Substitutions in a nanobody designed against a DUF2267 protein

The binder covered a surface of helices and loops on a DUF2267 domain-containing protein from Siculibacillus lacustris, where acidic and basic side chains lay among small alanines and prolines. The binder itself was a nanobody of 114 residues. All structures and binding effects described here were computed, and none was measured.

Target sequence: MTLPRDYVRAFQDFEQFLGDLKDSTLLATHNVAYAETRAVLHVFRRRLTAEQGLAFATVLPPLLRALFVEDWPIGAPVARFGDPDDLAAEVAAEREPHNVAPSSAIADVAATLRRHVDRVALDQVLAALPDGARAYWRA

Starting nanobody sequence: QVQLQESGGGLVQAGGSLRLSCAASGSISSDDLAGWYRQAPGKQREFVAISRGGEGIAAGSVKGRFTISRDNAKNTVYLQMNSLEPEDTAVYYCNVIIRKREYWGQGTQVTVSA

The two are predicted to dock like this:
Amino acid sequence: MTLPRDYVRAFQDFEQFLGDLKDSTLLATHNVAYAETRAVLHVFRRRLTAEQGLAFATVLPPLLRALFVEDWPIGAPVARFGDPDDLAAEVAAEREPHNVAPSSAIADVAATLRRHVDRVALDQVLAALPDGARAYWRA
Amino acid sequence: QVQLQESGGGLVQAGGSLRLSCAASGSISSDDLAGWYRQAPGKQREFVAISRGGEGIAAGSVKGRFTISRDNAKNTVYLQMNSLEPEDTAVYYCNVIIRKREYWGQGTQVTVSA
């Protein structure tokens, strides 16, 4: 029954993130917000080396960090950032078999993330990542 | 553990067509994500096409020319490439995501001569 305080806080922060995303974009449930967040994070990480991904992960709240690295295929080739519409297509194809993710999914998650992290730290990490990383997280 | 094997690449003249196949060693369901990426010499790997449940979306640079499809009974993913250009020369890779796990093939070479 008793959980470490850091994990209780991490769950509360994660729930607040999902609630914020859900409420600000009129998504139906926390599960839909979770799936959208996962898709946006995983499309992004496909453009990073493992080392770059770990650098980005340092600015994430603990459960977003866990979600970001979940099931990472170590050694998979790194893709370049493409056009925004192509990135949106990759996100839309992730996980939602009965519902097309909104074309705004990347921007919605980016705006929510910026409300829940140290923005200076985020911008500093993004500046060290490949071209396209800053644009991906631009609200 | 699922293994993917691409085939159907080769040398083709500009304006020609090729059909790539990607055979999976395990079952691909209609809910599983499948895609194609490519990597030209000296360039980074880039998105080509993706589908889930039979619906497919191609990258803007190949839209109207390339079509992704699949035959789940054969656990195979296809890429139909029409009106090929020299700029399409690359190694083409398929991937699938099955129950949150991502698998990649080793690639098949496509060379388009002028």
């Amino acid at each position: 029954m008793t959980l470490p305080r850091d994990y209780v806080r991490a769950f509360q922060d994660f729930e607040q993130f999902l609630g914020d995303l859900k409420d600000s974009t009129l998504l139906a449930t926390h599960n839909v917000a979770y799936a959208e967040t996962r898709a946006v994070l995983h499309v992004f990480r496909r453009r990073l080396t493992a080392e770059q991904g770990l650098a980005f992960a340092t600015v994430l709240p603990p459960l977003l960090r866990a979600l970001f690295v979940e099931d990472w295929p170590i050694g998979a080739p790194v893709a370049r950032f493409g056009d925004p519409d192509d990135l949106a297509a990759e996100v839309a194809a992730e996980r939602e078999p009965h519902n097309v993710a909104p074309s705004s999914a990347i921007a919605d998650v980016a705006a929510t993330l910026r409300r829940h992290v140290d923005r200076v730290a985020l911008d500093q990490v993004l500046a060290a990542l490949p071209d396209g990383a800053r644009a991906y997280w631009r609200a | 553990q699922v293994q993917l094997q691409e085939s159907g690449g080769g040398l083709v003249q500009a304006g020609g067509s090729l059909r790539l196949s990607c055979a999976a060693s395990g079952s691909i369901s209609s809910d599983d994500l499948a895609g194609w990426y490519r990597q030209a010499p000296g360039k980074q790997r880039e998105f080509v096409a993706i589908s889930r449940g039979g619906e497919g979306i191609a990258a803007g640079s190949v839209k109207g020319r390339f079509t992704i499809s699949r035959d789940n009974a054969k656990n195979t993913v296809y890429l139909q490439m029409n009106s090929l250009e020299p700029e399409d020369t690359a190694v083409y890779y398929c991937n699938v995501i099955i129950r949150k796990r991502e698998y990649w093939g080793q690639g098949t070479q496509v060379t388009v001569s002028a």

Residues are numbered sequentially along each chain, without an antibody numbering scheme. Substitutions always refer to the binder. Each mutant was made from, and compared with, the baseline, meaning the best design up to that point.

The first mutant was L33Y+R52M. In CDR1, L33 had rested on target A93 and E94, while R52 in CDR2 had hydrogen-bonded to the backbone of A93 and touched target P97. This variant was predicted to be a far worse binder than the baseline. It gave no reliable pose, and either the added bulk or the loss of a hydrogen-bond donor could have been responsible.

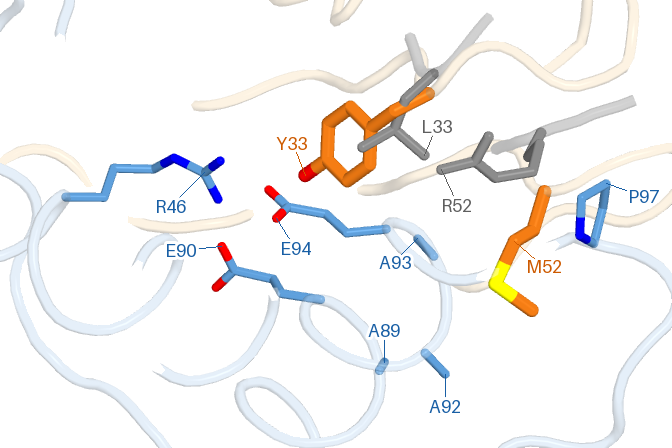
L33Y+R52M near target A93, E94 and P97, with old side chains in gray, new ones in orange and target residues in blue. Only one of the repeated predictions is pictured each time, with dashes for its possible hydrogen bonds; some don't hold up in repeat predictions, and the text doesn't count them.

E102R reversed the charge of a CDR3 glutamate that had formed a salt bridge with target R46 and lain against target P73. Its predicted association was strongly disfavored relative to the baseline. No dependable pose emerged, plausibly because an attractive pair had become two neighboring positive charges.

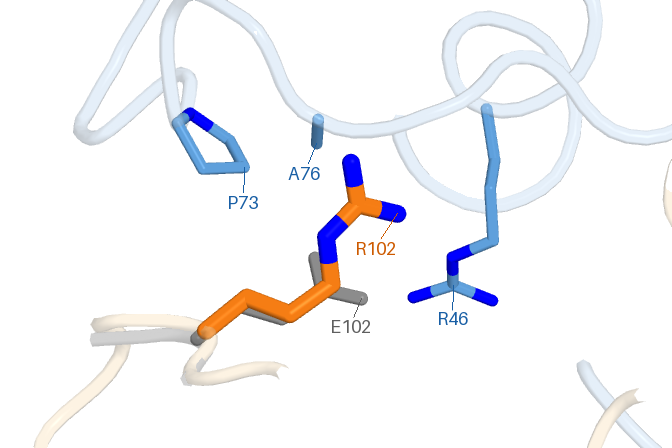
E102R laid onto the earlier design's pose, beside target R46 and P73.

L33F placed an aromatic ring where leucine had met target A93 and E94. With this substitution, the binder was predicted to bind less tightly. Its placement was uncertain, but the result suggested that a ring fitted poorly against this stretch of helix.

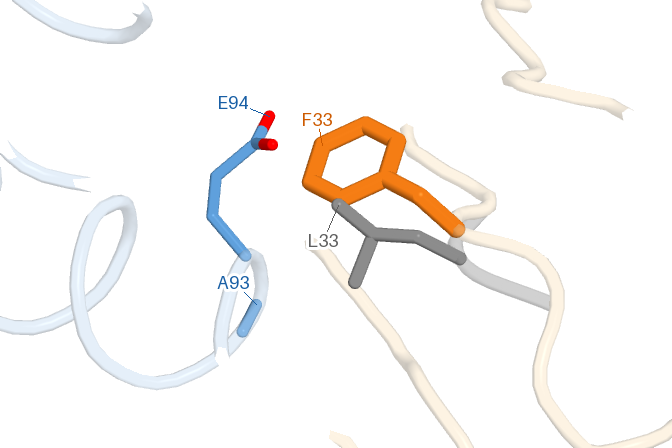
L33F beside target A93 and E94.

I57T altered a CDR2 isoleucine that had packed against target A89. The variant was expected to bind more tightly, and it became the baseline. Threonine kept the contact, and binder K100 gained one with target D71. A smaller, more polar side chain may have suited this site, although the contacts did not establish why.

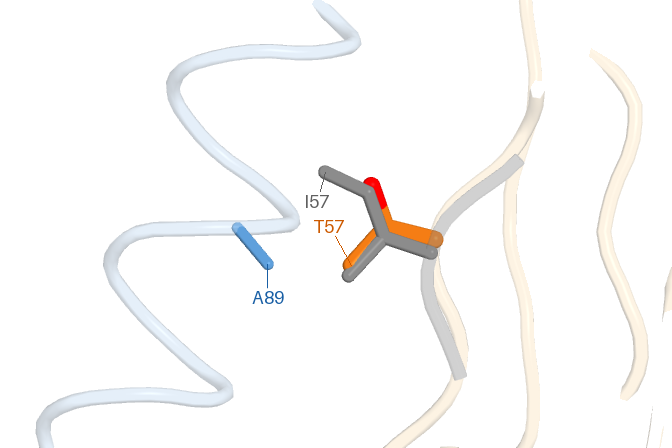
I57T beside target A89.

I50Y+A59L enlarged two CDR2 residues, of which I50 had lain against target A93 and A59 had grazed target D86. Its computed binding was judged much worse. The mutant could not be placed with confidence, perhaps because the target helix left too little room for one or both side chains.

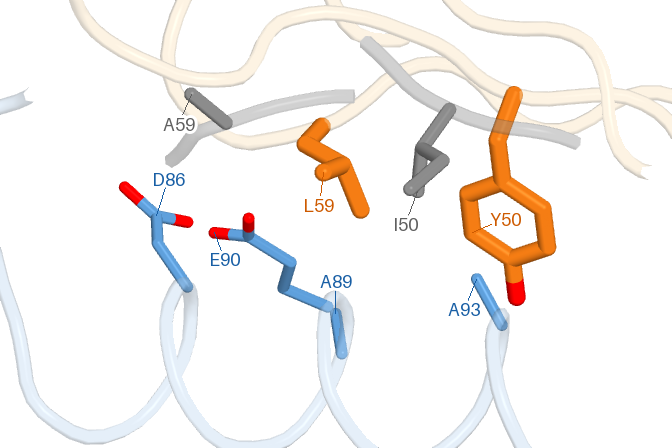
I50Y+A59L near target D86, A89, E90 and A93.

In L33P+K100S, the leucine had touched target A93. The CDR3 lysine had formed a salt bridge with target E70 and contacted D71, while lying near the like charge of target R38. This variant was predicted to be about as good a binder as the baseline and was not retained. P33 still met A93, S100 hydrogen-bonded to R38, and binder I97 and R101 gained contacts with target E94 and D71, respectively. These gains and the relief of repulsion may have offset the lost salt bridge.

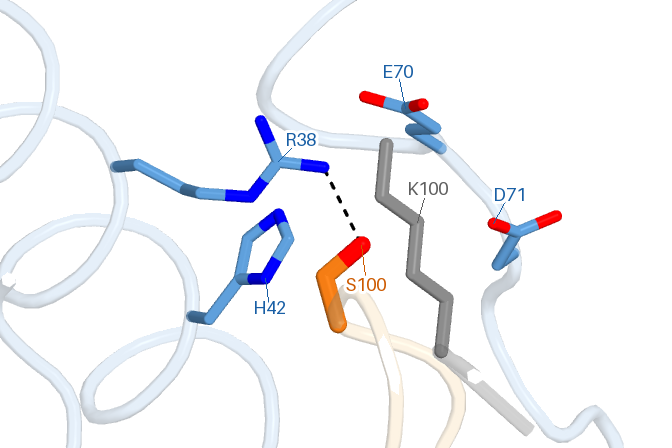
K100S among target R38, E70 and D71.

K100E+R101H changed the same lysine, between target R38, E70 and D71, and an adjacent arginine with no steady target contact. For this mutant, the modelled association was heavily disfavored. E100 lay against the like charge of D71, H101 found no steady partner, and binder Y37 and R52 lost packing against target R46 and E96, respectively. Repulsion from the acidic pair was a likely contributor.

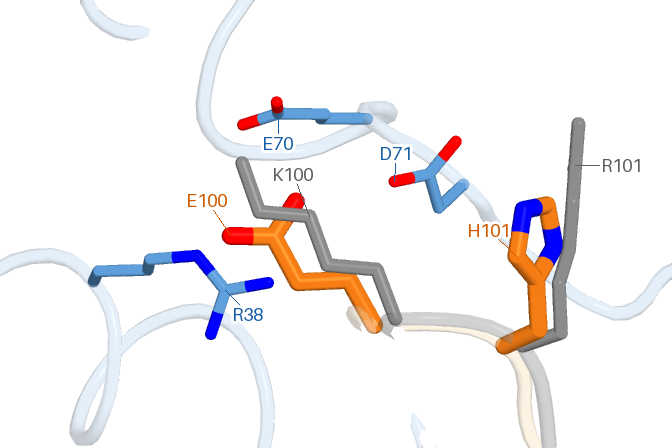
K100E+R101H near target R38, E70 and D71.

D31L+I97Y+E102F spanned CDR1 and CDR3. D31 had brushed target P97, I97 had brushed target R46 and E94, and E102 had paired with R46. With these substitutions, the binder appeared in the predictions to bind far less tightly. L31 made no steady contact, Y97 hydrogen-bonded to target D71, and F102 kept the contact with target P73 but lost the salt bridge. Other contacts shifted across the interface. The result agreed with a need for acid at position 102, without isolating it.

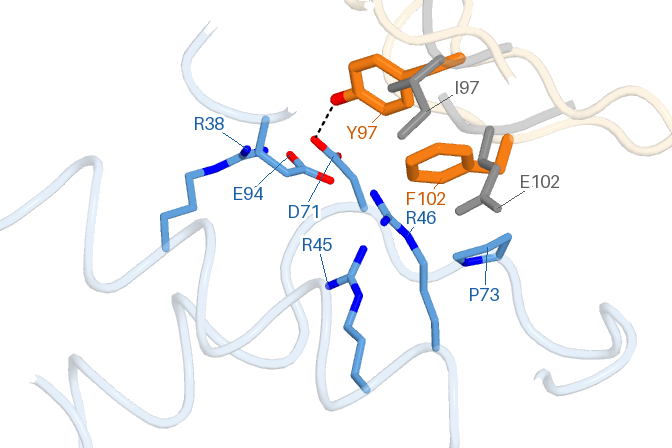
I97Y+E102F near target R46, D71, P73 and E94.

A59Y+K100H introduced rings in place of the alanine near target D86 and the lysine paired with target E70. Much weaker binding was expected of this variant than of the baseline. No reliable pose was obtained, so crowding at position 59 and loss of charge at position 100 remained only possibilities.

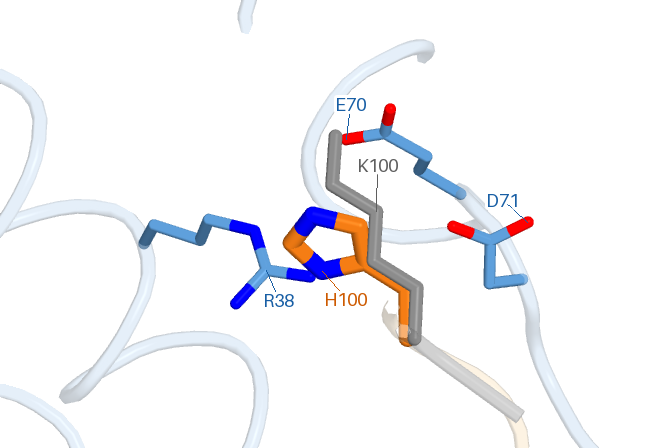
K100H laid onto the earlier design's pose, near target R38, E70 and D71.

D31E+G54D lengthened the aspartate that had skimmed target P97 and replaced a CDR2 glycine with no steady contact. Its computed binding was judged roughly equivalent, and the baseline stood. E31 packed against P97, D54 had no steady partner, and binder R52 lost its contact with target E96. These small changes may have balanced one another.

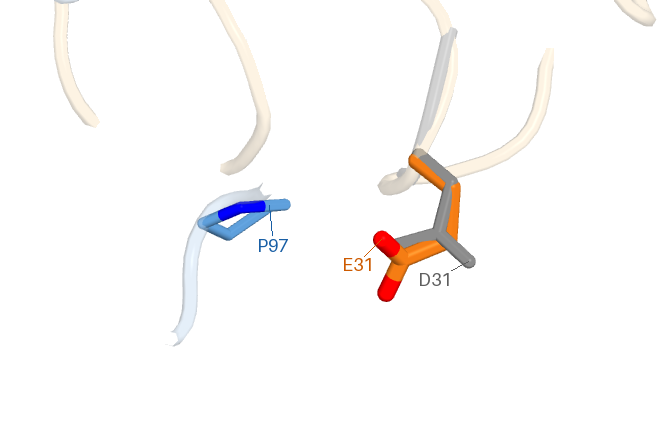
D31E beside target P97.

L33F+A59G enlarged the residue on target A93 and removed the methyl group near target D86. The variant was predicted to be a much poorer binder. F33 still touched A93, G59 still grazed D86, and binder Y37 and I50 gained packing against target E90 and A89, respectively. The contacts did not explain the decline, although L33F had already been unfavorable alone.

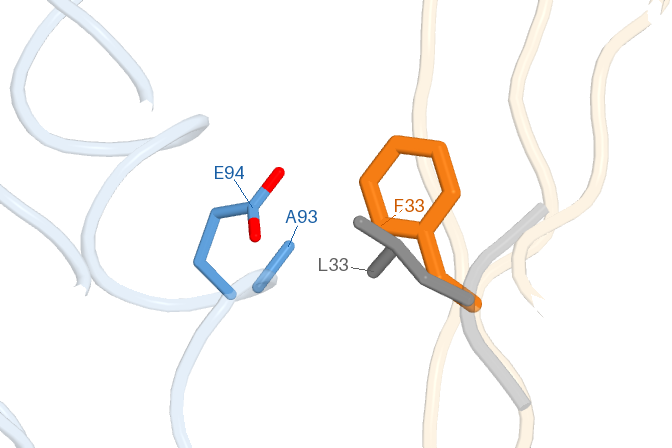
L33F next to target A93 and E94.

In L33Y+I97V+R101G, the leucine had rested on target A93, the isoleucine had lightly touched target R46 and E94, and the arginine had lacked a steady partner. The predicted association was strongly disfavored, and the pose was unresolved. An aromatic residue at position 33 was again suspect, though glycine might also have loosened CDR3.

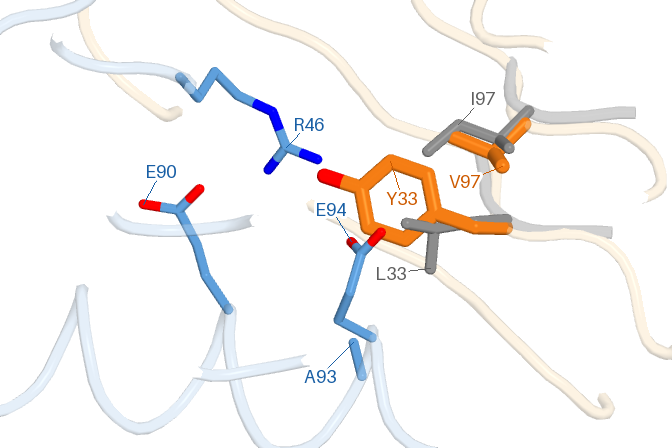
L33Y+I97V near target R46, A93 and E94.

R101Y changed only that unpartnered arginine. With it, the binder was modelled as binding less tightly. Y101 packed against target D71, while binder R52 lost its contact with target E96 and binder K100 no longer lay near target R38. Positive charge near the acidic D71 may have been useful even without a steady contact.

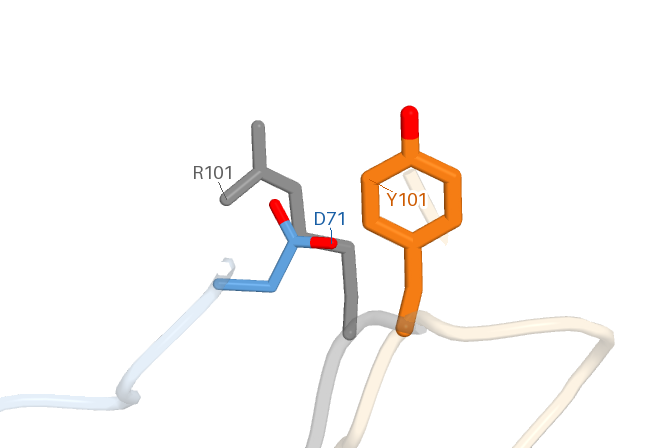
R101Y beside target D71.

A59P+R101A replaced the alanine at the edge of target D86 and shortened the same arginine. This variant was expected to bind far more weakly. It could not be positioned reliably; proline may have strained the backbone, adding to any cost of removing the positive charge.

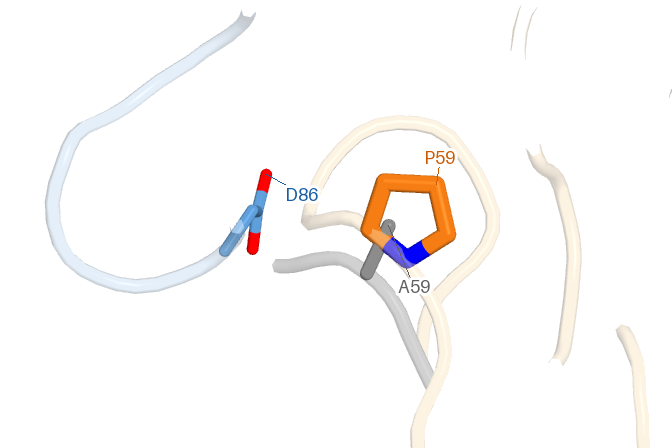
A59P near target D86.

D31Q+L33A+K100R changed the residues that had grazed target P97, rested on target A93 and paired with target E70, respectively. Its computed binding was judged better, and all three substitutions passed into the baseline. Q31 packed against P97, while A33 only brushed A93. R100 formed a salt bridge with target E96, which binder R52 no longer touched. It also packed against target R38 despite their like charges and hydrogen-bonded to it through the backbone. Arginine's reach may have enabled this arrangement, but no substitution could be credited separately.

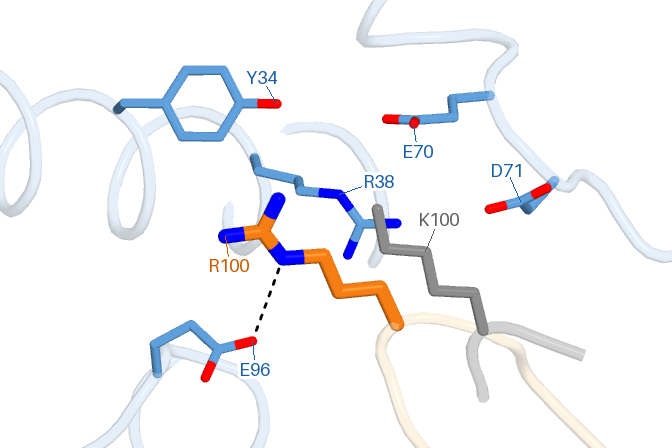
K100R among target Y34, R38, E70, D71 and E96.

R52K replaced an arginine that by then hydrogen-bonded to the backbone of target A93, E94 and R95 and packed against A93, E94 and P97. The variant was predicted to be a worse binder than the baseline. Lysine kept the bonds to A93 and R95 but lost E94 and P97, while binder R100 gained a hydrogen bond to target Y34. Lysine probably reproduced the arginine's interactions only in part and found no new partner of its own.

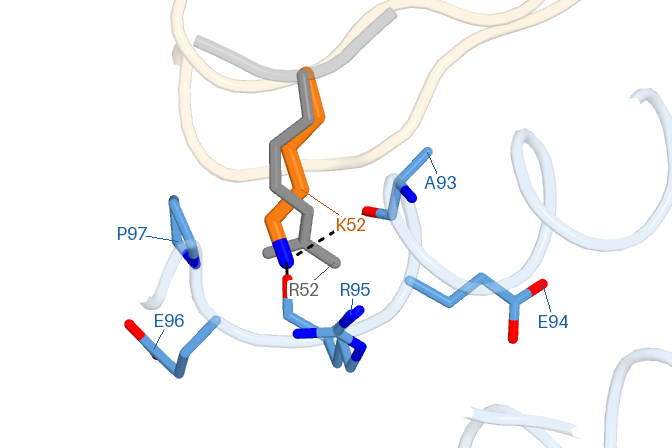
R52K beside target A93, E94, R95 and P97.

In I50K+I97R+R100Y, I50 had packed against target E90 and A93, I97 against target E94, and R100 had engaged target R38 and E96. The modelled association was greatly disfavored, with no trustworthy pose. Although acidic partners lay nearby, burying charges in place of the isoleucines may have been costly, as may losing the salt bridge to E96.

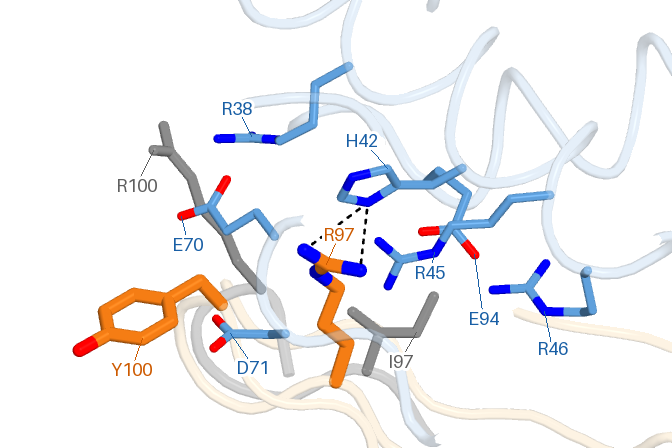
I97R+R100Y near target R38, R46 and E94.

R52S+E55K shortened the arginine that had bonded to the backbone of target A93, E94 and R95, and reversed the charge of a CDR2 glutamate with no steady contact. With this pair, the binder was predicted to bind more tightly, and both substitutions were kept. S52 retained a backbone bond and packing at A93 and added a hydrogen bond and packing at target N99, while binder R100 bonded to target Y34. The short hydroxyl side chain may have reached a partner that lysine had not. K55 made no steady contact, but a longer-range attraction to the target's acidic residues could not be excluded.

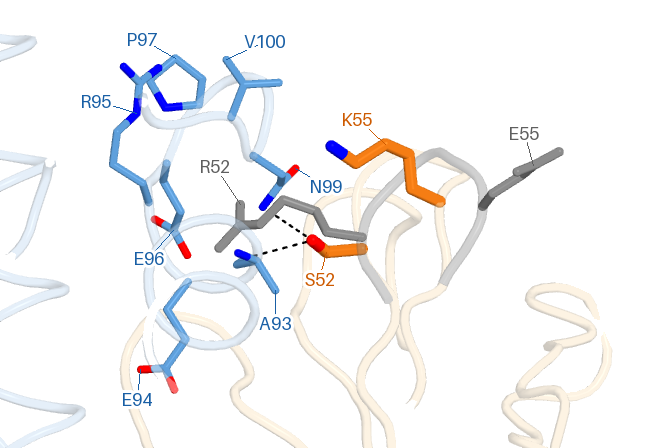
R52S+E55K near target A93, E94, R95 and N99.

This mutant was the best design overall. It carried D31Q+L33A+R52S+E55K+I57T+K100R, had a confidently modelled interface and was predicted to bind far better than the starting nanobody.

Final nanobody sequence: QVQLQESGGGLVQAGGSLRLSCAASGSISSQDAAGWYRQAPGKQREFVAISSGGKGTAAGSVKGRFTISRDNAKNTVYLQMNSLEPEDTAVYYCNVIIRRREYWGQGTQVTVSA

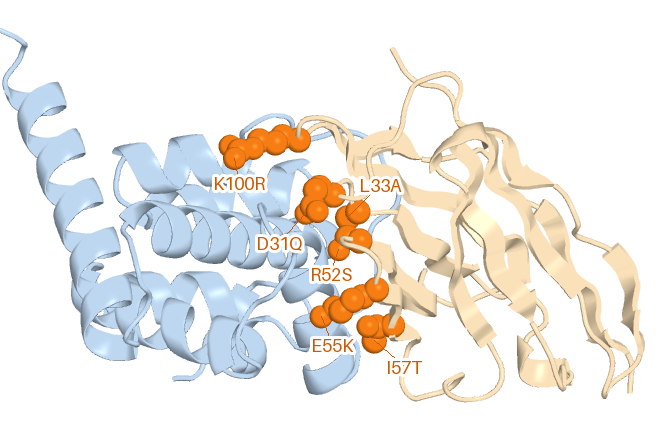
The final complex, with the target in pale blue, the binder in pale orange and side chains that differ from the start as orange spheres.

The predictions favored a binder that kept its framework against the target, although these residues were never varied. Binder Y37 hydrogen-bonded to target R46 and E90, F47 packed against target D86 and E90, and the G60 backbone bonded to D86. Binder R45 and E46 held target R80 through a backbone hydrogen bond and a salt bridge, respectively. In CDR3, the clearest preference was for glutamate at position 102, opposite target R46. The best design also had arginine at 100, against target Y34 and R38, and at 101, in a salt bridge with target D71.

Along the target helix from A89 to E94, the predictions favored compact or aliphatic side chains: threonine at binder position 57 and, on evidence from combined substitutions, alanine at 33, isoleucine at 50 and 97, and serine at 52, where it reached target N99. They argued against aromatic rings at 33, lysine at 52, tyrosine at 101 and positive charge at 102. Less certainly, since these changes never occurred alone, they also discouraged an acid at 100 and any replacement of alanine at 59.